Nanobody swaps against a Synechococcus DUF1651 protein

The target was a DUF1651 domain-containing protein from a Synechococcus strain, or possibly a single domain of that protein: MQDRSDRAADASLHPHGGEGWLVNGEQELIVQFRPLGAAPQTQWVELRTFRWVRPHPPVPQSQRRMLRSSAIDAWQHMLKVGWRRCAAPVR

The starting binder was a nanobody of 125 residues: QVQLQESGGGLVQPGGSLRLSCAASGFTLMTGKSGWFRQAPGKEREFVAASSVLVNSTNYADSVKGRFTISTDNAKNTVYLQMNSLNSGDTAVYYCAASRRLRRFRTLDEDYGYWGQGTQVTVSS

Predicted structure:
């Protein structure tokens, strides 16, 4: 059983966002938000940007780190401007 | 409502430095592309510099490379242009611009949908 985009685990883990994958097909980009480390209050989040032109697999483009609060803000604003949650791209 | 407000312009001697700021509201700069354009009297508006946080990209016009540096402060939702080694050819009104598009499709002007009012930079001895 593979992960599904509608699994409650994704929503229950990070109800405000800041972890998971966002895609913008119009811009041909997908971004992974990946929390670093175990400390919940001071977590850095790594953002990994990939160019994604289906049907090809995503190609790494860049990465950066930001504080969890900044990552949540970015996630929420990205949803307002045409990005959508998605499952991790095929393995 | 998106608003871009420039500041930091002024009069400076040749060889001097200035730092321009552009504070954005209604638009989160790190989710898009932001940059600077300039227009000297009697000339068309020209590209100066642009950056995108998400794709970790910066671009500069050839005339300013090595002298100007673009940067962003995501916490303040502000983009900056540090201008060093200024000369009379840098005299212009400088405009902040922003785009929701991260990928270049068209000419640089067409990629930018949001513009500030401009701030004057004058290099004079």
């Amino acid at each position: 059983m593979q992960d599904r985009s509608d699994r409650a685990a994704d929503a229950s883990l990070h109800p405000h966002g800041g972890e998971g994958w966002l895609v913008n097909g119009e811009q041909e980009l997908i971004v992974q938000f990946r929390p670093l480390g175990a400390a919940p209050q001071t977590q850095w989040v790594e953002l990994r940007t990939f160019r994604w032109v289906r049907p090809h697999p995503p190609v790494p483009q860049s990465q950066r780190r930001m504080l969890r609060s900044s990552a949540i803000d970015a996630w929420q604003h990205m949803l307002k401007v045409g990005w959508r949650r998605c499952a991790a791209p095929v393995r | 409502q998106v608003q871009l407000q420039e500041s930091g312009g002024g009069l400076v001697q040749p060889g001097g430095s200035l730092r321009l700021s552009c504070a954005a509201s209604g638009f989160t700069l790190m989710t898009g592309k932001s940059g600077w354009f300039r227009q000297a009297p009697g000339k068309e508006r020209e590209f100066v510099a642009a950056s995108s946080v998400l794709v970790n990209s910066t671009n500069y016009a050839d005339s300013v490379k090595g002298r100007f540096t673009i940067s962003t402060d995501n916490a303040k939702n502000t983009v900056y242009l540090q201008m060093n080694s200024l000369n009379s050819g840098d005299t212009a009104v400088y405009y902040c611009a922003a785009s929701r598009r991260l990928r270049r499709f068209r000419t640089l002007d067409e990629d930018y949908g949001y513009w500030g009012q401009g701030t004057q930079v004058t290099v004079s001895s």

The site combined strands, carrying target Glu28, Leu29, Thr49, Gln61, Ser62 and Arg64, with a helical face of Asp73, Ala74, His77, Met78 and Val81. The binder's CDR1 lay mainly against that helix, CDR2 made backbone hydrogen bonds to the strands, and CDR3 reached target Glu26 through Leu29. Numbering runs sequentially along each chain and follows no antibody scheme. All structures and changes in binding here were computed, and none was measured.

The first mutant, V53P+N56D, was predicted to be tolerated, with no clear gain. In CDR2, Pro53 kept valine's backbone hydrogen bond to target Arg64 but lost its packing there. Asn56 had only grazed target Ser62 and Arg64, whereas Asp56 formed a salt bridge with the arginine. Gain and loss may have cancelled, and the starting sequence remained the working design.

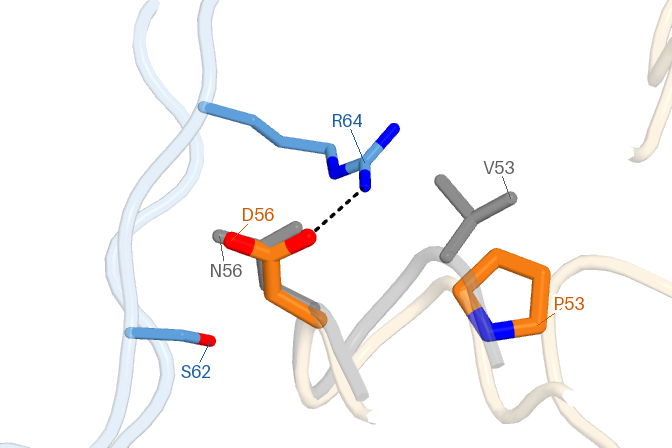
V53P+N56D beside target Ser62 and Arg64, with old side chains in gray, new ones in orange and target residues in blue. In every panel, a dashed line is a polar contact in that particular model; a bond that most other predictions lack is treated as absent in the text.

V53I+L54F underperformed in silico and was dropped. Binder Val53 had lain against target Arg64, and Leu54 had made backbone hydrogen bonds to target Thr49 and Ser62. The mutant could not be placed reliably, so its contacts were unknown. Either swap could have disturbed the fit of CDR2 along the strands.

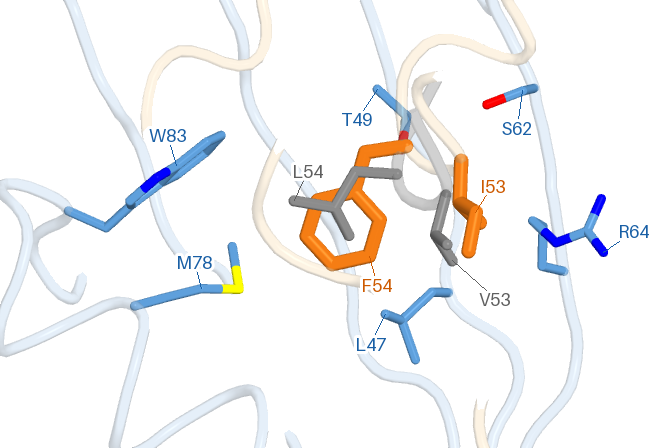
V53I+L54F among target Leu47, Thr49, Ser62, Arg64, Met78 and Trp83.

L54P+N56H was predicted to be severely damaging. No trustworthy model of the complex emerged. Binder Asn56 had made little contact, so suspicion fell on position 54, where proline would remove the amide hydrogen and constrain a backbone that had bonded to target Thr49 and Ser62. This pair alone could not assign the blame.

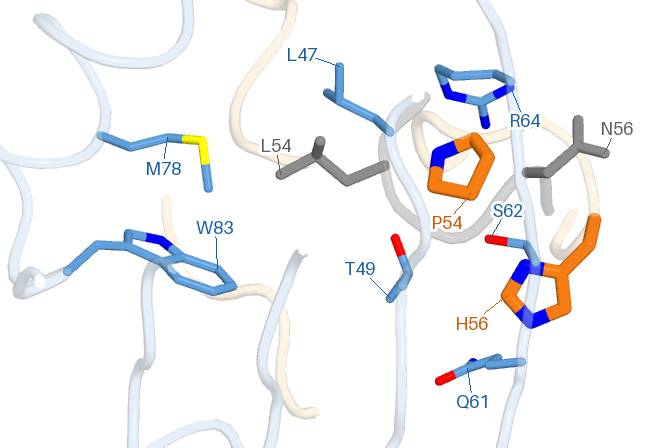
L54P+N56H laid onto the earlier design's pose, near target Thr49, Gln61, Ser62 and Arg64.

With V53T+R103G, the nanobody was expected to be a weaker binder. Its position on the target became uncertain. Threonine put a hydroxyl where valine had packed against target Arg64, while glycine removed the CDR3 side chain that had paired with target Glu28 and may have loosened the loop. Either could have mattered.

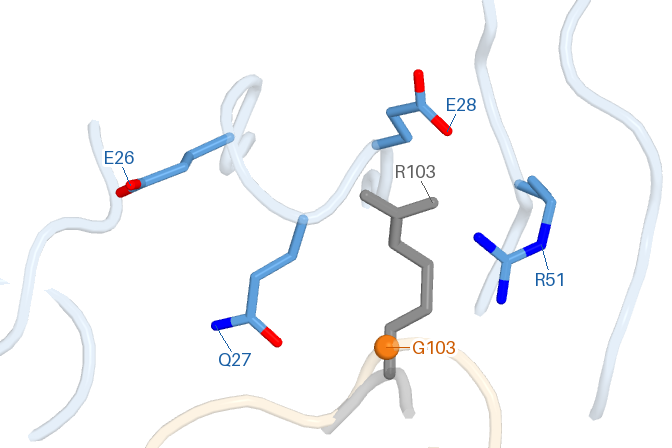
R103G with target Glu26, Gln27, Glu28 and Arg51.

M30I made no appreciable difference to predicted binding and was not kept. In CDR1, methionine had rested on target Met66, and isoleucine leaned on Ala74 of the target helix instead. One hydrophobic contact apparently served about as well as the other.

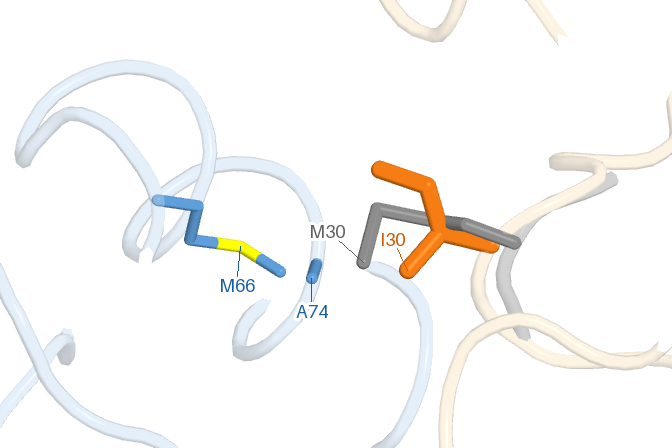
M30I with target Met66 and Ala74.

The single swap V55N underperformed the working design in silico. This CDR2 valine had nestled against target Leu29 and Gln61, and with asparagine the model found no dependable arrangement. A polar amide is costly to strip of water and probably made a poor neighbour for the leucine.

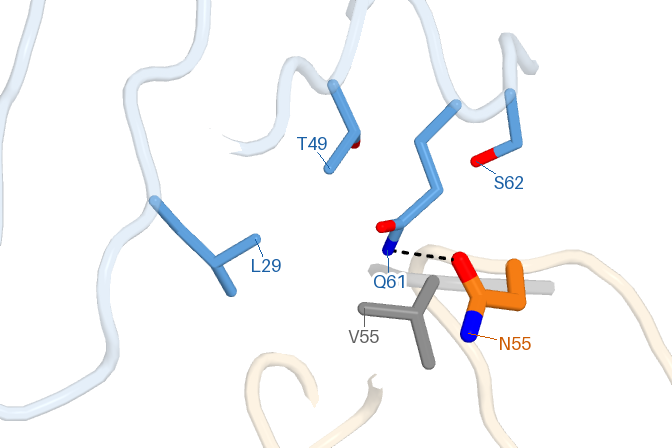
V55N near target Leu29, Thr49, Gln61 and Ser62.

T28N was predicted to be advantageous and became the working design. In CDR1, threonine had packed against target His77, and asparagine kept that contact while adding a backbone hydrogen bond to it, a plausible source of the gain. CDR3 adjusted too: binder Arg103 gained packing against target Leu29, and Leu102 lost its packing against target Gln27.

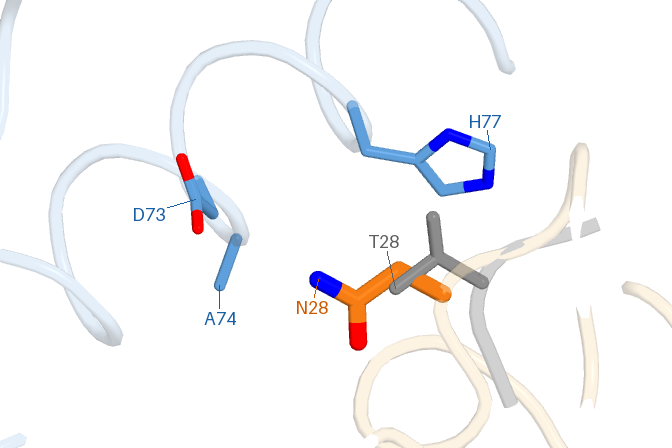
T28N beside target Asp73, Ala74 and His77.

T31V+R100N outperformed that design in silico, and both swaps were carried forward. In CDR3, Arg100 had only skimmed target Gln27 and Val81. The shorter Asn100 made a backbone hydrogen bond to Gln27, hydrogen-bonded to target His77 and packed against Val81. In CDR1, binder Val31 kept threonine's contacts with target His77 and Met78, though not Ala74.

Elsewhere, binder Asn28 lost its backbone bond to His77, and Leu54 shifted from target Met78 to target Val31 and Trp83. A compact amide near the histidine and a nonpolar group against the methionine both made chemical sense, but their contributions could not be separated.

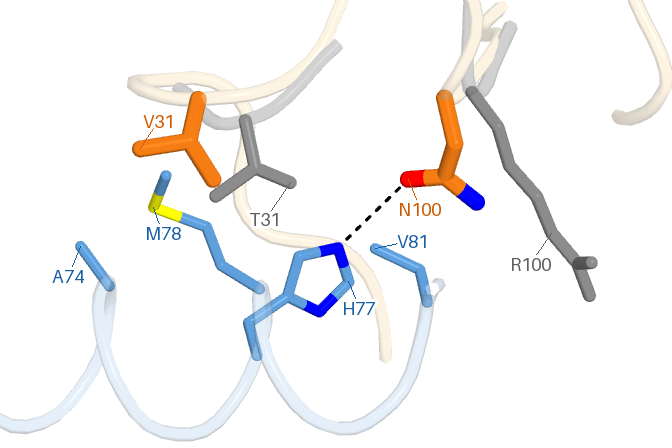
T31V+R100N with target Ala74, His77, Met78 and Val81.

L54P, now on its own, was expected to give a far weaker binder. The leucine had packed against target Val31 and Trp83 and made backbone bonds to Thr49 and Ser62, whereas the mutant had no convincing bound position. Proline probably cost both the hydrophobic reach and the backbone geometry, which could also explain the earlier L54P+N56H result.

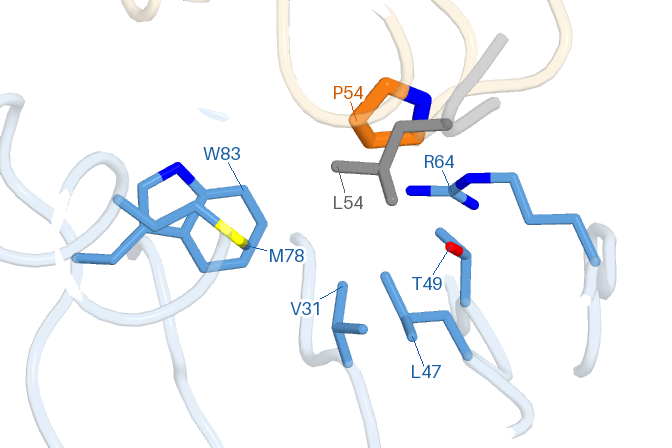
L54P among target Val31, Leu47, Thr49, Arg64, Met78 and Trp83.

V53P+R103K was predicted to be advantageous, and the pair entered the working design. Pro53 only brushed target Arg64, where valine had packed. Lys103 kept the salt bridge to target Glu28 and stayed near the like-charged Arg51, but gave up arginine's contacts with target Gln27 and Leu29. Binder Val31 also lost its packing against target His77. These thinner contacts did not explain the gain. Proline may have stiffened CDR2 usefully, but neither swap was tested alone.

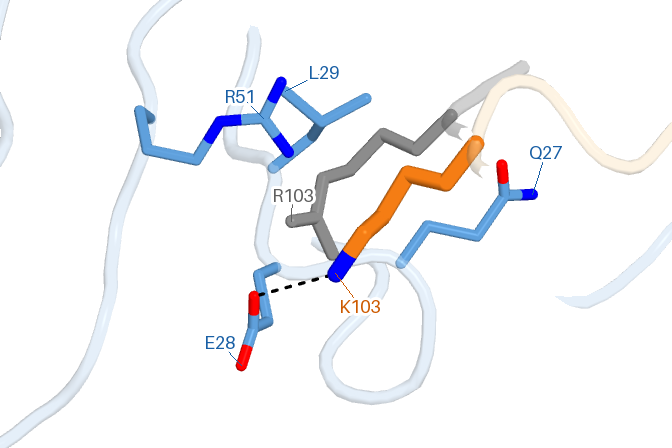
R103K with target Gln27, Glu28, Leu29 and Arg51.

F27K+L102R underperformed by a wide margin in silico. Binder Phe27 had lain against target His77, while Leu102 had packed against target Gln27 and made a backbone bond to it. The mutant could not be positioned with confidence. Putting positive charges in place of two hydrophobic side chains plausibly disrupted CDR1, CDR3 or both.

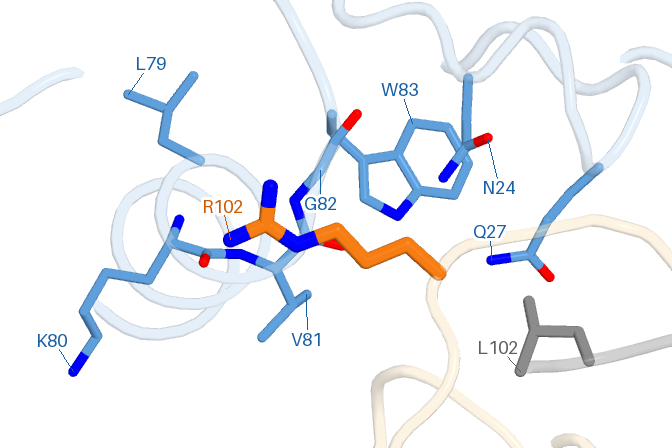
L102R laid onto the earlier design's pose, near target Asn24, Gln27, Lys80, Val81 and Trp83.

R101N+K103R left predicted binding about level, and the working design stood. Binder position 101 made only glancing contact with target Gln27 as either residue. The restored Arg103 found no stable partner, forfeiting lysine's salt bridge to target Glu28, while binder Leu102 picked up target Leu29. The salt bridge therefore seemed dispensable, or at least replaceable.

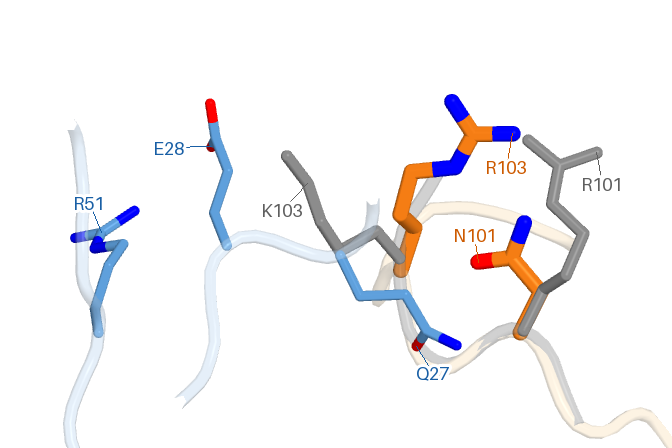
R101N+K103R beside target Gln27, Glu28 and Arg51.

V55L+R101N was predicted to be tolerated but was not adopted. Leu55 held on to target Leu29 and lost valine's contact with Gln61, while Asn101 remained peripheral. Binder Leu102 again gained Leu29, and Asn28 lost a hydrogen bond it had by then formed with target Asp73. Set against V55N, this suggested that nonpolar character mattered more than exact shape at position 55.

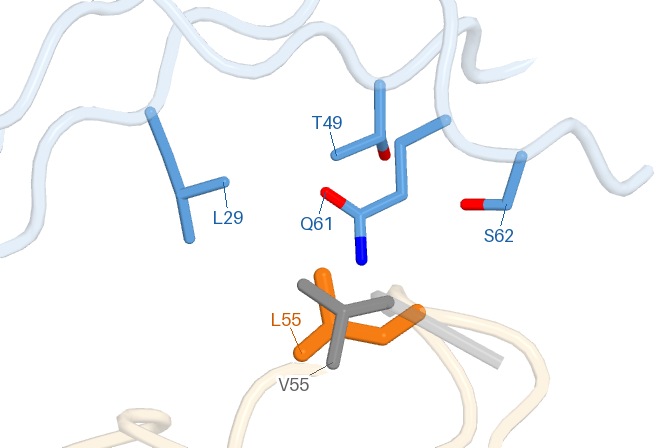
V55L with target Leu29, Thr49, Gln61 and Ser62.

The V55S+N56L mutant was expected to be a much weaker binder. Serine scarcely reached target Gln61 and Ser62 and lost valine's packing against Leu29, although Leu56 now packed against target Ser62 and Arg64. Over in CDR3, both Asn100 and Leu102 lost their backbone bonds to target Gln27. The result fitted a need for a hydrophobe at 55, though Leu56 could have shared the blame.

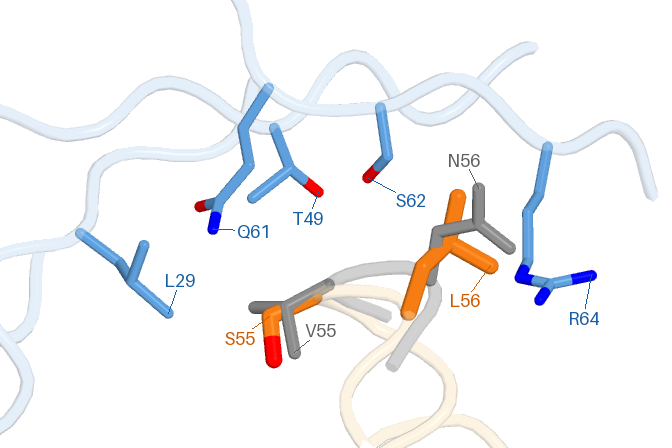
V55S+N56L near target Leu29, Thr49, Gln61, Ser62 and Arg64.

K33L+K103R roughly matched the working design in silico and was set aside. Binder position 33 had no lasting target contact before or after. Arg103 again lacked lysine's bridge to target Glu28 and just grazed Glu26 and Gln27, but binder Arg101 formed a salt bridge with target Glu26, which may have compensated.

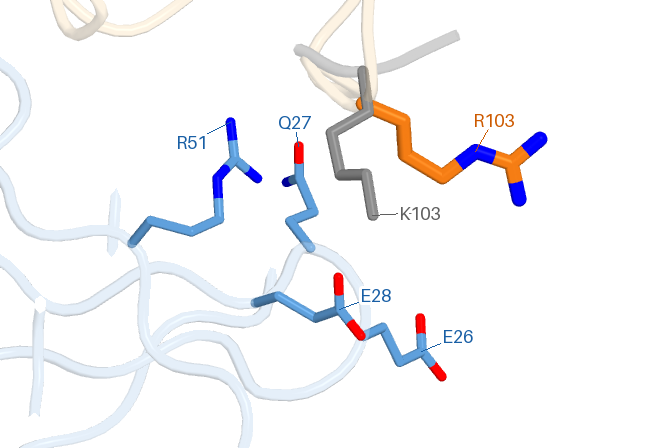
K103R with target Glu26, Gln27, Glu28 and Arg51.

L54I+L102V was predicted to be damaging. Both positions kept their backbone hydrogen bonds, but Ile54 traded target Trp83 for Met78, and Val102 no longer packed against target Gln27. That pointed to side-chain fit: these residues branch closer to the backbone than leucine does, and one or both may have filled the space less well.

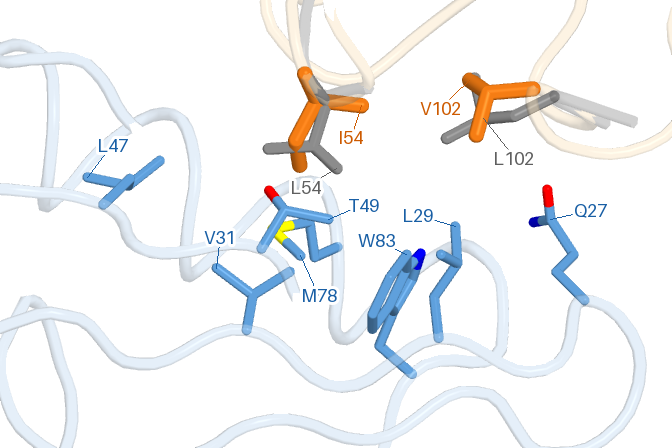
L54I+L102V among target Gln27, Leu29, Val31, Thr49, Met78 and Trp83.

R101Y+L102I was expected to bind about as well as the working design, which stayed unchanged. Tyr101 packed against target Gln27, which arginine had hardly met. Ile102 kept the backbone bond to Gln27 but moved its packing from there to target Leu29, apparently an even exchange.

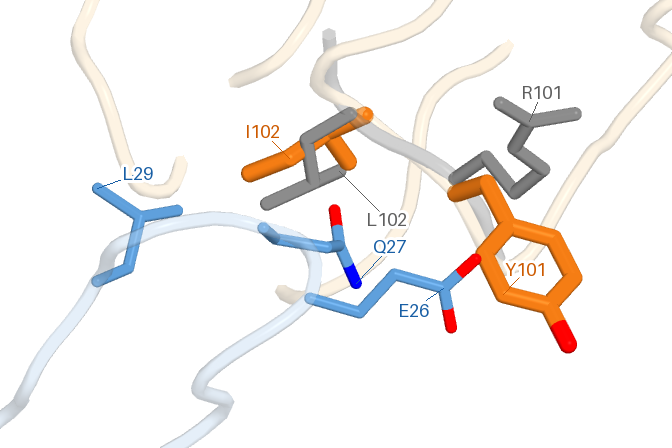
R101Y+L102I beside target Glu26, Gln27 and Leu29.

The best design carried T28N+T31V+V53P+R100N+R103K, had a confidently modelled interface and far outperformed the start in silico: QVQLQESGGGLVQPGGSLRLSCAASGFNLMVGKSGWFRQAPGKEREFVAASSPLVNSTNYADSVKGRFTISTDNAKNTVYLQMNSLNSGDTAVYYCAASNRLKRFRTLDEDYGYWGQGTQVTVSS

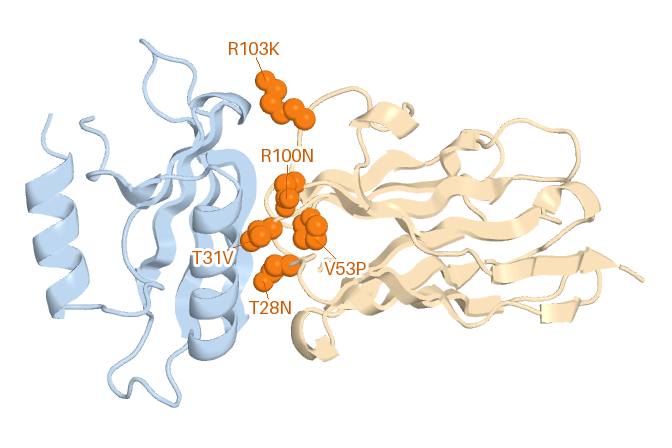
The whole final complex, with the target in pale blue, the binder in pale orange and side chains that differ from the start as orange spheres.

Against this target, the predictions favored a hydrophobic CDR2 held to the strands by backbone hydrogen bonds. Leucine was the preferred residue at binder position 54, bonding to target Thr49 and Ser62 and packing against target Val31 and Trp83. Position 55 called for an aliphatic side chain, valine or leucine, against target Leu29. Proline was accommodated at 53.

Along the helix, they favored asparagine at binder position 28, near target Asp73 and His77, the only gain traced to a single swap. Binder Val31 against target Met78 and Asn100 bridging target Gln27 and His77 were favored as a pair. Binder Phe27 also packed against that histidine, and position 30 accepted methionine or isoleucine. In CDR3, the best design kept backbone bonds from 100 and 102 to target Gln27, with leucine at 102 and isoleucine tolerated there. Position 101 was permissive, and lysine or arginine served at 103, even without a bridge to target Glu28.

The clearest things to avoid, by prediction, were proline at 54 and a polar side chain at 55. Phenylalanine or isoleucine at 54, valine at 102, glycine at 103 and positive charges at 27 or 102 also warranted caution, though each was seen only alongside a second swap.